The target was a bacterial protein containing a DUF86 domain, and the binder was a nanobody (VHH) of 124 residues.

Target sequence: MTNPSPLPRLTDIVEAIERIYKALGNISTFDDFKTDWQLQWIVERGVEIVSEASRHLSVELKERHPDIPWPKVAGIGNIIRHDYENVSLPIMWRLLEEYLPALEKVCRHELEVEIARRKTQQ

Starting nanobody sequence: QVQLQESGGGLEQAGDSLRLSCAASGLSVLFSNMGWFRQAPGKEREFVAYIRGGYGDTYYTNSVKGRFTISRDNAKNTVYLQMNSLKPEDTAVYYCARGNPNGDPTDPEGYEYWGQGTQVTVSS

In silico complex, binder last:
């Protein structure tokens, strides 16, 4: 029995995180983020992509990385879609600072493993 | 306004250690590709070390591998260069820089913001 390849979802996560960080490169504080609606929209879209792709990763993959708060990653997209008063901005900022670097590291590692596996199978 | 300010340079003897700091404002060291370069008198600015934004993988020029370590402290928005086993040939002005997202990390032209530099002098 084989699980579907995680390759498309891991790729989506890594690419989205890279774009988020490129967009954030010229600010350093939450106040900078809080006052820039264009940047908020870019980051929100990127975070939605990360959230949705993470929901399609297998339980087995997630169990290899218990330090990642997978339920919080999966849930942030729903919070964004229902945020009418920007109450999600501090939550999203915490995700960017605290969780996305670790998530990127995990997803790049799993991506490398899957690519290596495919090379041995042809 | 982007500013990079290096500090921690000085006079050292060969074999000693020194840590350089690069305090940043107007950019995030967590989200930025950051590099250290050095320039000895009469020579071109040369690549020393690099840390990738986000993921944080590091690269070093061959002459400093195993002796120098680049790191960052995101809470202080600061990049460091720990320089161990110093040699006279490490004598130079050291510059901190923020790289372009798609720039070559070893090429000074791949960097868009630069600090003013800090002098490191190593005597034998």
């Amino acid at each position: 029995m084989t699980n579907p390849s995680p390759l498309p979802r891991l790729t989506d996560i890594v690419e989205a995180i890279e774009r988020i960080y490129k967009a954030l490169g010229n600010i350093s504080t939450f106040d900078d983020f809080k006052t820039d609606w264009q940047l908020q929209w870019i980051v929100e879209r990127g975070v939605e992509i990360v959230s949705e792709a993470s929901r399609h990763l297998s339980v087995e993959l997630k169990e290899r990385h218990p330090d990642i708060p997978w339920p919080k990653v999966a849930g942030i997209g729903n919070i964004i879609r229902h945020d009418y008063e920007n109450v999600s901005l501090p939550i999203m900022w915490r995700l960017l600072e605290e969780y996305l670097p670790a998530l990127e590291k995990v997803c790049r590692h799993e991506l490398e493993v899957e690519i290596a596996r495919r090379k041995t199978q042809q | 306004q982007v500013q990079l300010q290096e500090s921690g340079g000085g006079l050292e003897q060969a074999g000693d250690s020194l840590r350089l700091s690069c305090a940043a404002s107007g950019l995030s060291v967590l989200f930025s590709n950051m590099g250290w370069f050095r320039q000895a008198p009469g020579k071109e600015r040369e690549f020393v070390a690099y840390i990738r934004g986000g993921y944080g993988d590091t690269y070093y020029t061959n002459s400093v591998k195993g002796r120098f370590t680049i790191s960052r402290d995101n809470a202080k928005n600061t990049v460091y260069l720990q320089m161990n086993s110093l040699k006279p040939e490490d004598t130079a002005v050291y510059y901190c820089a923020r790289g372009n997202p798609n720039g070559d990390p070893t090429d000074p032209e791949g960097y868009e913001y630069w600090g003013q530099g800090t002098q490191v002098t190593v005597s034998s």

The site was mostly helical, taking in the target's Y21, K22 and L24 and, further along the chain, W93, L96, E97, P101, E104, K105 and R108. A loop from G25 to S28 completed it. Nanobody positions here run straight along the chain and follow no antibody numbering scheme.

All structures and binding outcomes were computed predictions, and none came from an assay. Each design was compared with the parent sequence, meaning the best one up to that point. The first parent was the starting nanobody, which could not be placed on the target with confidence.

The first design changed G to V at position 26, in CDR1, and was predicted to be damaging. Valine restricts a backbone that glycine leaves flexible, but neither version had a reliable pose, so no contact explained the result.

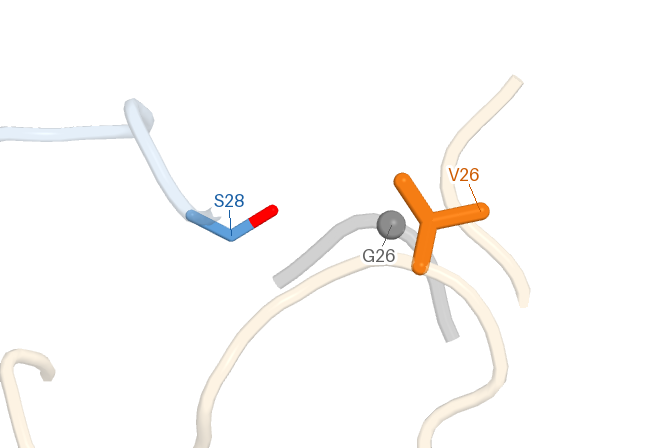
G to V at position 26 near the target's S28, with the old binder overlaid on the new pose and, as in all close-ups, the old side chain gray, the new one orange and target residues blue. Each close-up shows one of several predicted models, with close polar atoms joined by dashes; the text counts only contacts that most of the models share.

L to Y at position 30, also in CDR1, was predicted to be damaging. It put a larger, partly polar ring in place of an aliphatic side chain, and the binding mode remained uncertain.

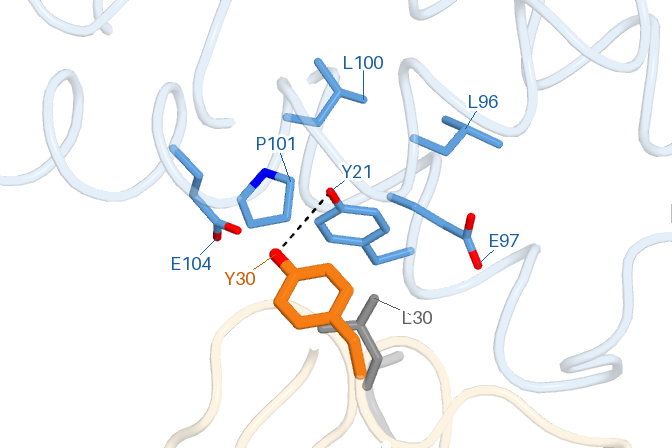
L to Y at position 30, with the target's Y21, L96, E97 and P101.

Changing L to R at position 27 was predicted to be damaging as well. A long, positive side chain at this CDR1 position did not settle the nanobody on the target, leaving no contacts to interpret.

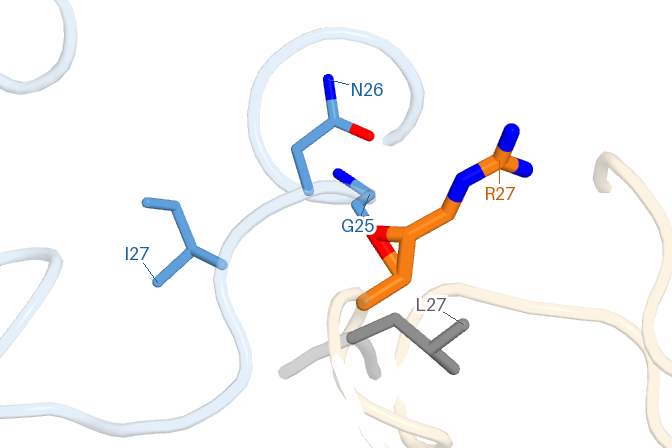
L to R at position 27, with the target's G25, N26 and I27.

For F to V at position 31, the prediction was again a damaging one. CDR1 gave up an aromatic ring and a good deal of hydrophobic surface, though without a dependable pose I could not tie that to a particular contact. The starting sequence remained the parent.

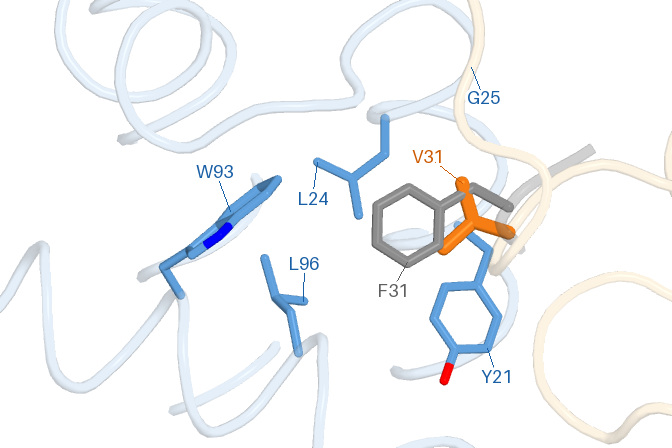
F to V at position 31, with the target's Y21, L24, W93 and L96.

The next design combined S to K at position 28, in CDR1, with D to G at position 104, in CDR3, and the pair was predicted to be advantageous. A confident pose appeared, in which the binder's K28 lay against the target's S28, W93 and E97 and formed a salt bridge with E97. Lysine suits such a spot, since its hydrocarbon stem can rest on a tryptophan while its amine reaches a carboxylate. The binder's G104 had no persistent contact, but it could have acted through loop shape or the removal of a charge, so neither mutation could take the credit alone. Both were carried forward in the new parent.

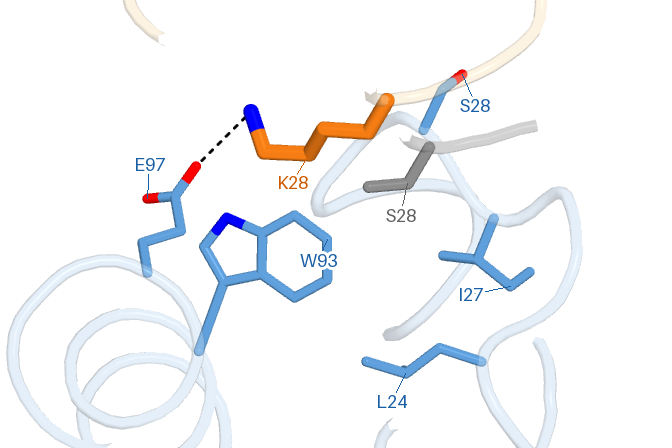
S to K at position 28, with the target's S28, W93 and E97.

Y to K at position 55, in CDR2, together with P to D at position 101, in CDR3, was predicted to be severely damaging. In the parent, Y55 had rested on the target's E104, K105 and R108, and the binder's P101 on the target's K22. The mutant had no reliable pose. The lysine may have been repelled by K105 and R108, or CDR3 may have needed the rigidity of proline, and this design could not separate the two.

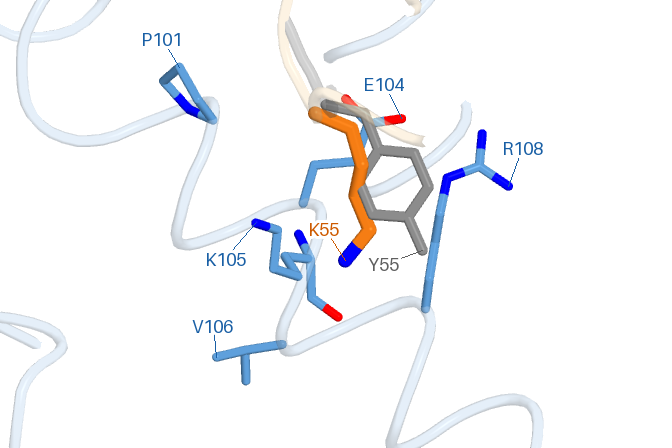
Y to K at position 55, overlaid on the parent's pose, with the target's E104, K105 and R108.

Pairing L to D at position 27 with Y to F at position 55 gave a design in which the mutations were predicted to be strongly damaging. L27 had only grazed the target's S28, and phenylalanine removed just the hydroxyl from the ring lying on E104, K105 and R108, yet the pose became uncertain. A charge at 27 might have disturbed CDR1, or a wholly nonpolar ring might have suited its charged neighbors poorly.

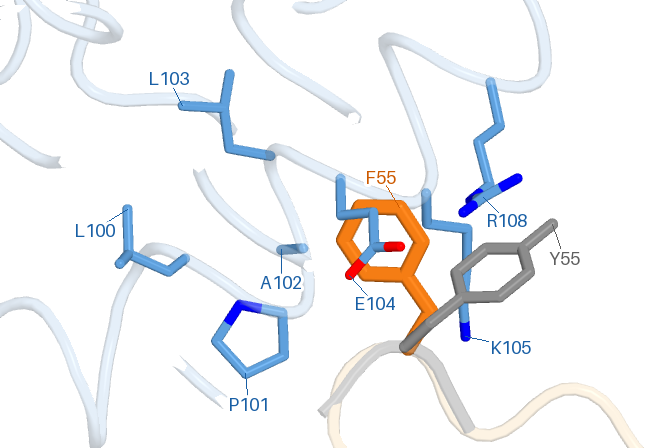
Y to F at position 55, overlaid on the parent's pose, with the target's E104, K105 and R108.

On its own, Y to S at position 55 was predicted to be highly advantageous. Serine kept the contacts with the target's E104 and K105, gave up the one with R108, and added a hydrogen bond to E104 involving the backbone. Its neighbors in CDR2 gained too: R52 now lay against the target's R108, and D57 formed a salt bridge with K105. My inference was that a small polar residue let the loop sit more closely on this charged helix than a bulky ring had. This design became the parent.

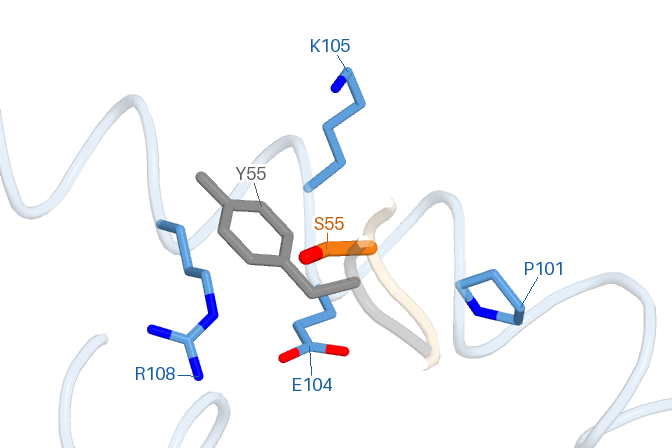
Y to S at position 55, with the target's P101, E104, K105 and R108.

L to K at position 30 and D to Q at position 57 were together predicted to be very damaging. L30 had covered the target's E97 and P101, and D57 had paired with K105, but the mutant could not be placed with confidence. Lysine put a charge into a packing position and glutamine could not make the salt bridge, so either could have been responsible.

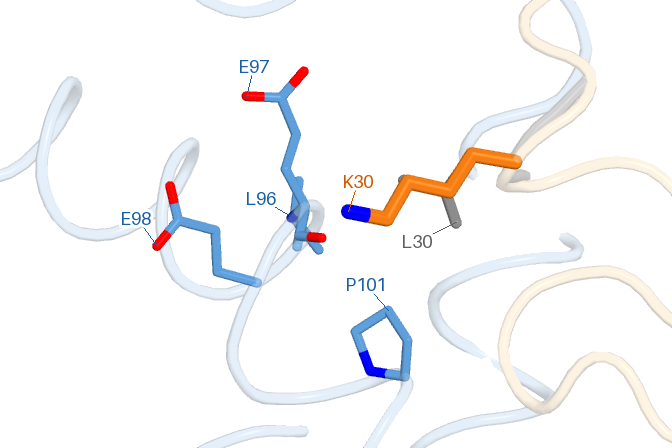
L to K at position 30, overlaid on the parent's pose, with the target's L96, E97, E98 and P101.

In CDR3, E to D at position 112 was predicted to be tolerated, with essentially no change. The side chain kept its charge, and neither form held a lasting contact with the target. The parent was kept.

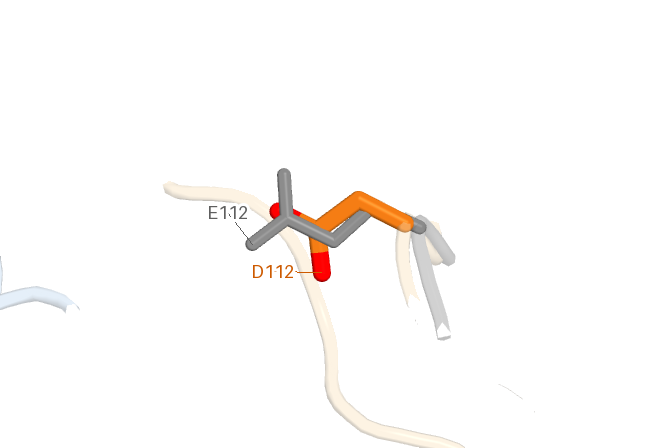
E to D at position 112, with no target residue close enough to be drawn.

G to E at position 26 was likewise predicted to be tolerated, performing about as well as the parent. Both residues only brushed the target's N26 and S28, so the new carboxylate apparently found no partner at this edge of the interface. It was not carried forward.

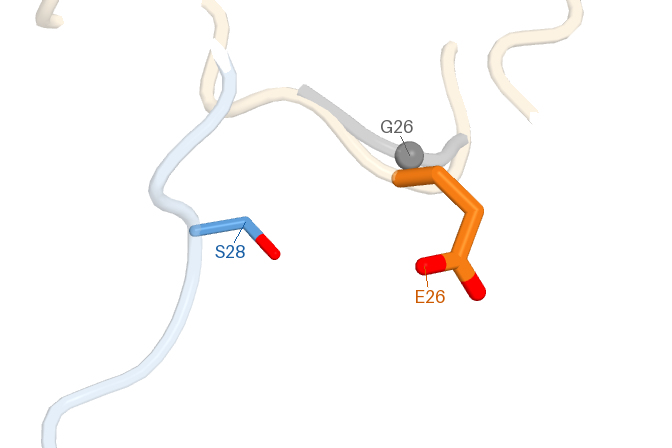
G to E at position 26, with the target's S28.

Replacing R with Y at position 52 was predicted to be severely damaging. The binder's R52 had packed against the target's R108, bringing two positive charges close together. Tyrosine would remove that repulsion and can stack on arginine, but the confident pose was lost.

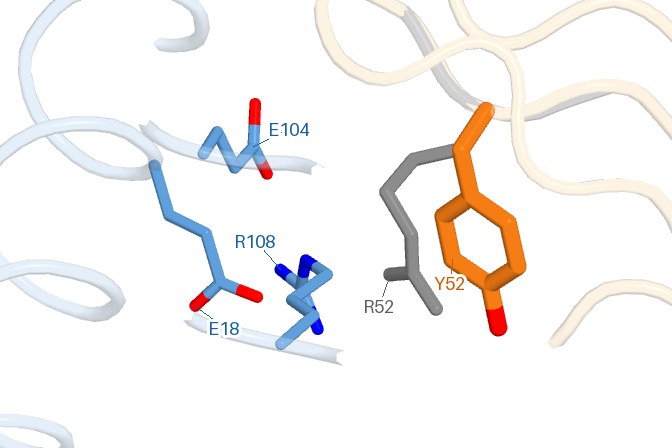
R to Y at position 52, overlaid on the parent's pose, with the target's E18, E104 and R108.

R to I at position 52 was also predicted to be strongly damaging. With a shorter, branched hydrophobic residue in place of the arginine that had met R108, there was no reliable binding mode. Nonpolar surface alone seemed to be no substitute.

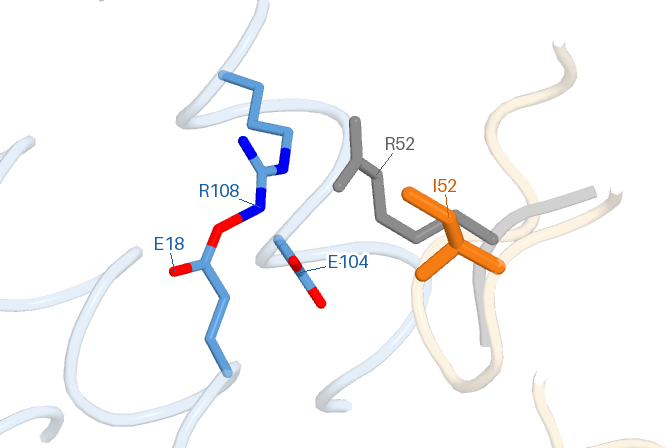
R to I at position 52, with the target's E18, E104 and R108.

A design carrying G to Y at position 56, in CDR2, and N to L at position 102, in CDR3, came next, and the combination was predicted to be highly damaging. G56 had made only light contact with the target's K105, while N102 had been hydrogen bonded to K22. Leucine's side chain cannot make that bond, and tyrosine may have crowded CDR2. The pose became uncertain, and the blame could not be divided.

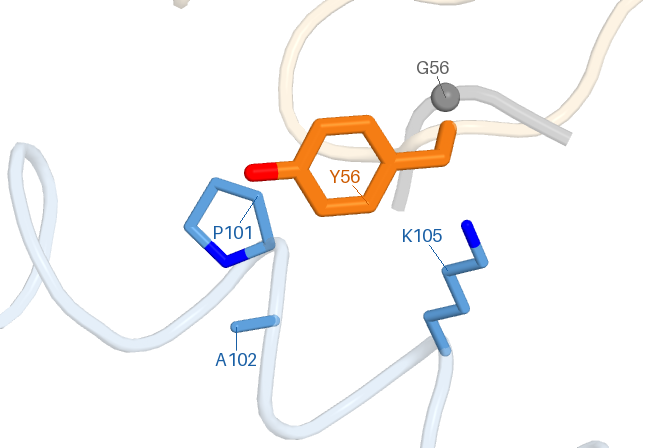
G to Y at position 56, with the target's P101, A102 and K105.

The mutation R to D at position 52 was predicted to be very damaging. On paper it offered the target's R108 an opposite charge, yet it too left no dependable pose. With aromatic, aliphatic and acidic replacements all faring badly, I inferred that arginine's reach and flat guanidinium group mattered more than the nearby like charge. Arginines can stack on one another, and the target's E104 may have offset the repulsion.

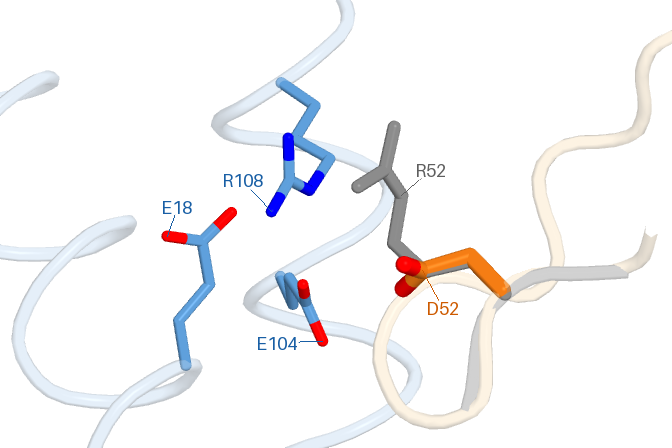
R to D at position 52, overlaid on the parent's pose, with the target's E18, E104 and R108.

S to Y at position 55, combined with D to S at position 57, was predicted to be severely damaging. The restored tyrosine lay on the target's E104, K105 and R108 again, but without the backbone hydrogen bond, and S57 lost the salt bridge to K105. The binder's R52 left R108 for a salt bridge with E104, while N102 lost its hydrogen bond to K22. That one new ion pair apparently did not make up for the losses. The result agreed with the earlier preference for serine at 55, though it did not isolate the cost at 57.

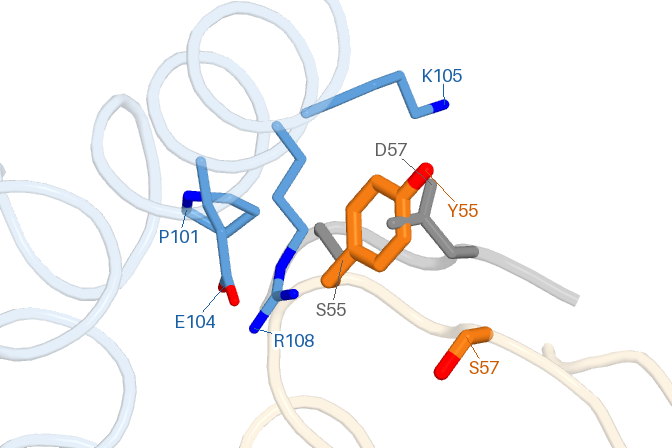
S to Y at position 55 and D to S at position 57, with the target's E104, K105 and R108.

At position 54 in CDR2, G to L was predicted to be strongly damaging. The glycine had just skimmed the target's Y21, P101 and E104, and with leucine the pose could no longer be trusted. There may have been no room for a side chain, or the loop may have needed a backbone conformation that favors glycine.

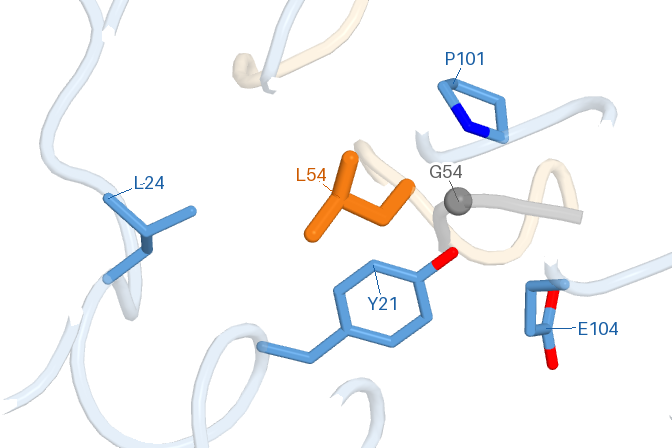
G to L at position 54, with the target's Y21, L24, P101 and E104.

S to N at position 32, in CDR1, was predicted to be advantageous. Serine had made no steady contact, whereas asparagine formed a hydrogen bond with the backbone of the target's G25, probably because its amide reached further. Next door, the binder's F31 gained a contact with the target's E97. The mutation was kept.

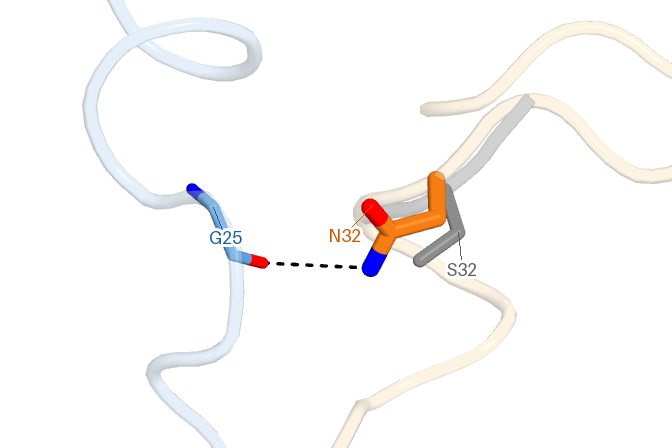
S to N at position 32, with the target's G25.

That design was the best overall, with a confidently modelled interface and a large predicted improvement on the start. It carried S to K at position 28, S to N at position 32, Y to S at position 55 and D to G at position 104.

Final nanobody sequence: QVQLQESGGGLEQAGDSLRLSCAASGLKVLFNNMGWFRQAPGKEREFVAYIRGGSGDTYYTNSVKGRFTISRDNAKNTVYLQMNSLKPEDTAVYYCARGNPNGGPTDPEGYEYWGQGTQVTVSS

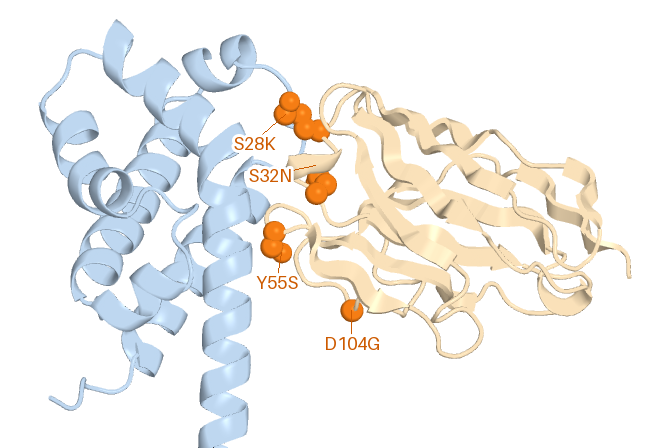
The final complex, with the target pale blue, the binder pale orange and the side chains that differ from the start as orange spheres.

Against this target, the predictions favored a CDR1 with a hydrophobic center and polar anchors on either side. The binder's F31 supplied an aromatic ring against the target's Y21, L24, W93, L96 and E97, and L30 covered E97 and P101. Beside them, a long, positive K28 paired with E97, and the amide of N32 reached the backbone of G25.

Against the charged helix, they favored a compact, polar CDR2: arginine at 52 against the target's R108, glycine at 54, a small serine at 55 against E104 and K105, and aspartate at 57 paired with K105. In CDR3, the binder's P101 and N102 held the target's K22 through packing and hydrogen bonds, and R98 hydrogen bonded to N26. The evidence for 28, 57, 101 and 102 came from contacts and paired mutations only, and R98 was never varied.

Acidic substitutions at the peripheral positions 26 and 112 made little predicted difference. The changes the predictions argued against most clearly were adding bulk at 54, restoring tyrosine at 55, and replacing R52 merely because it sat beside a like charge.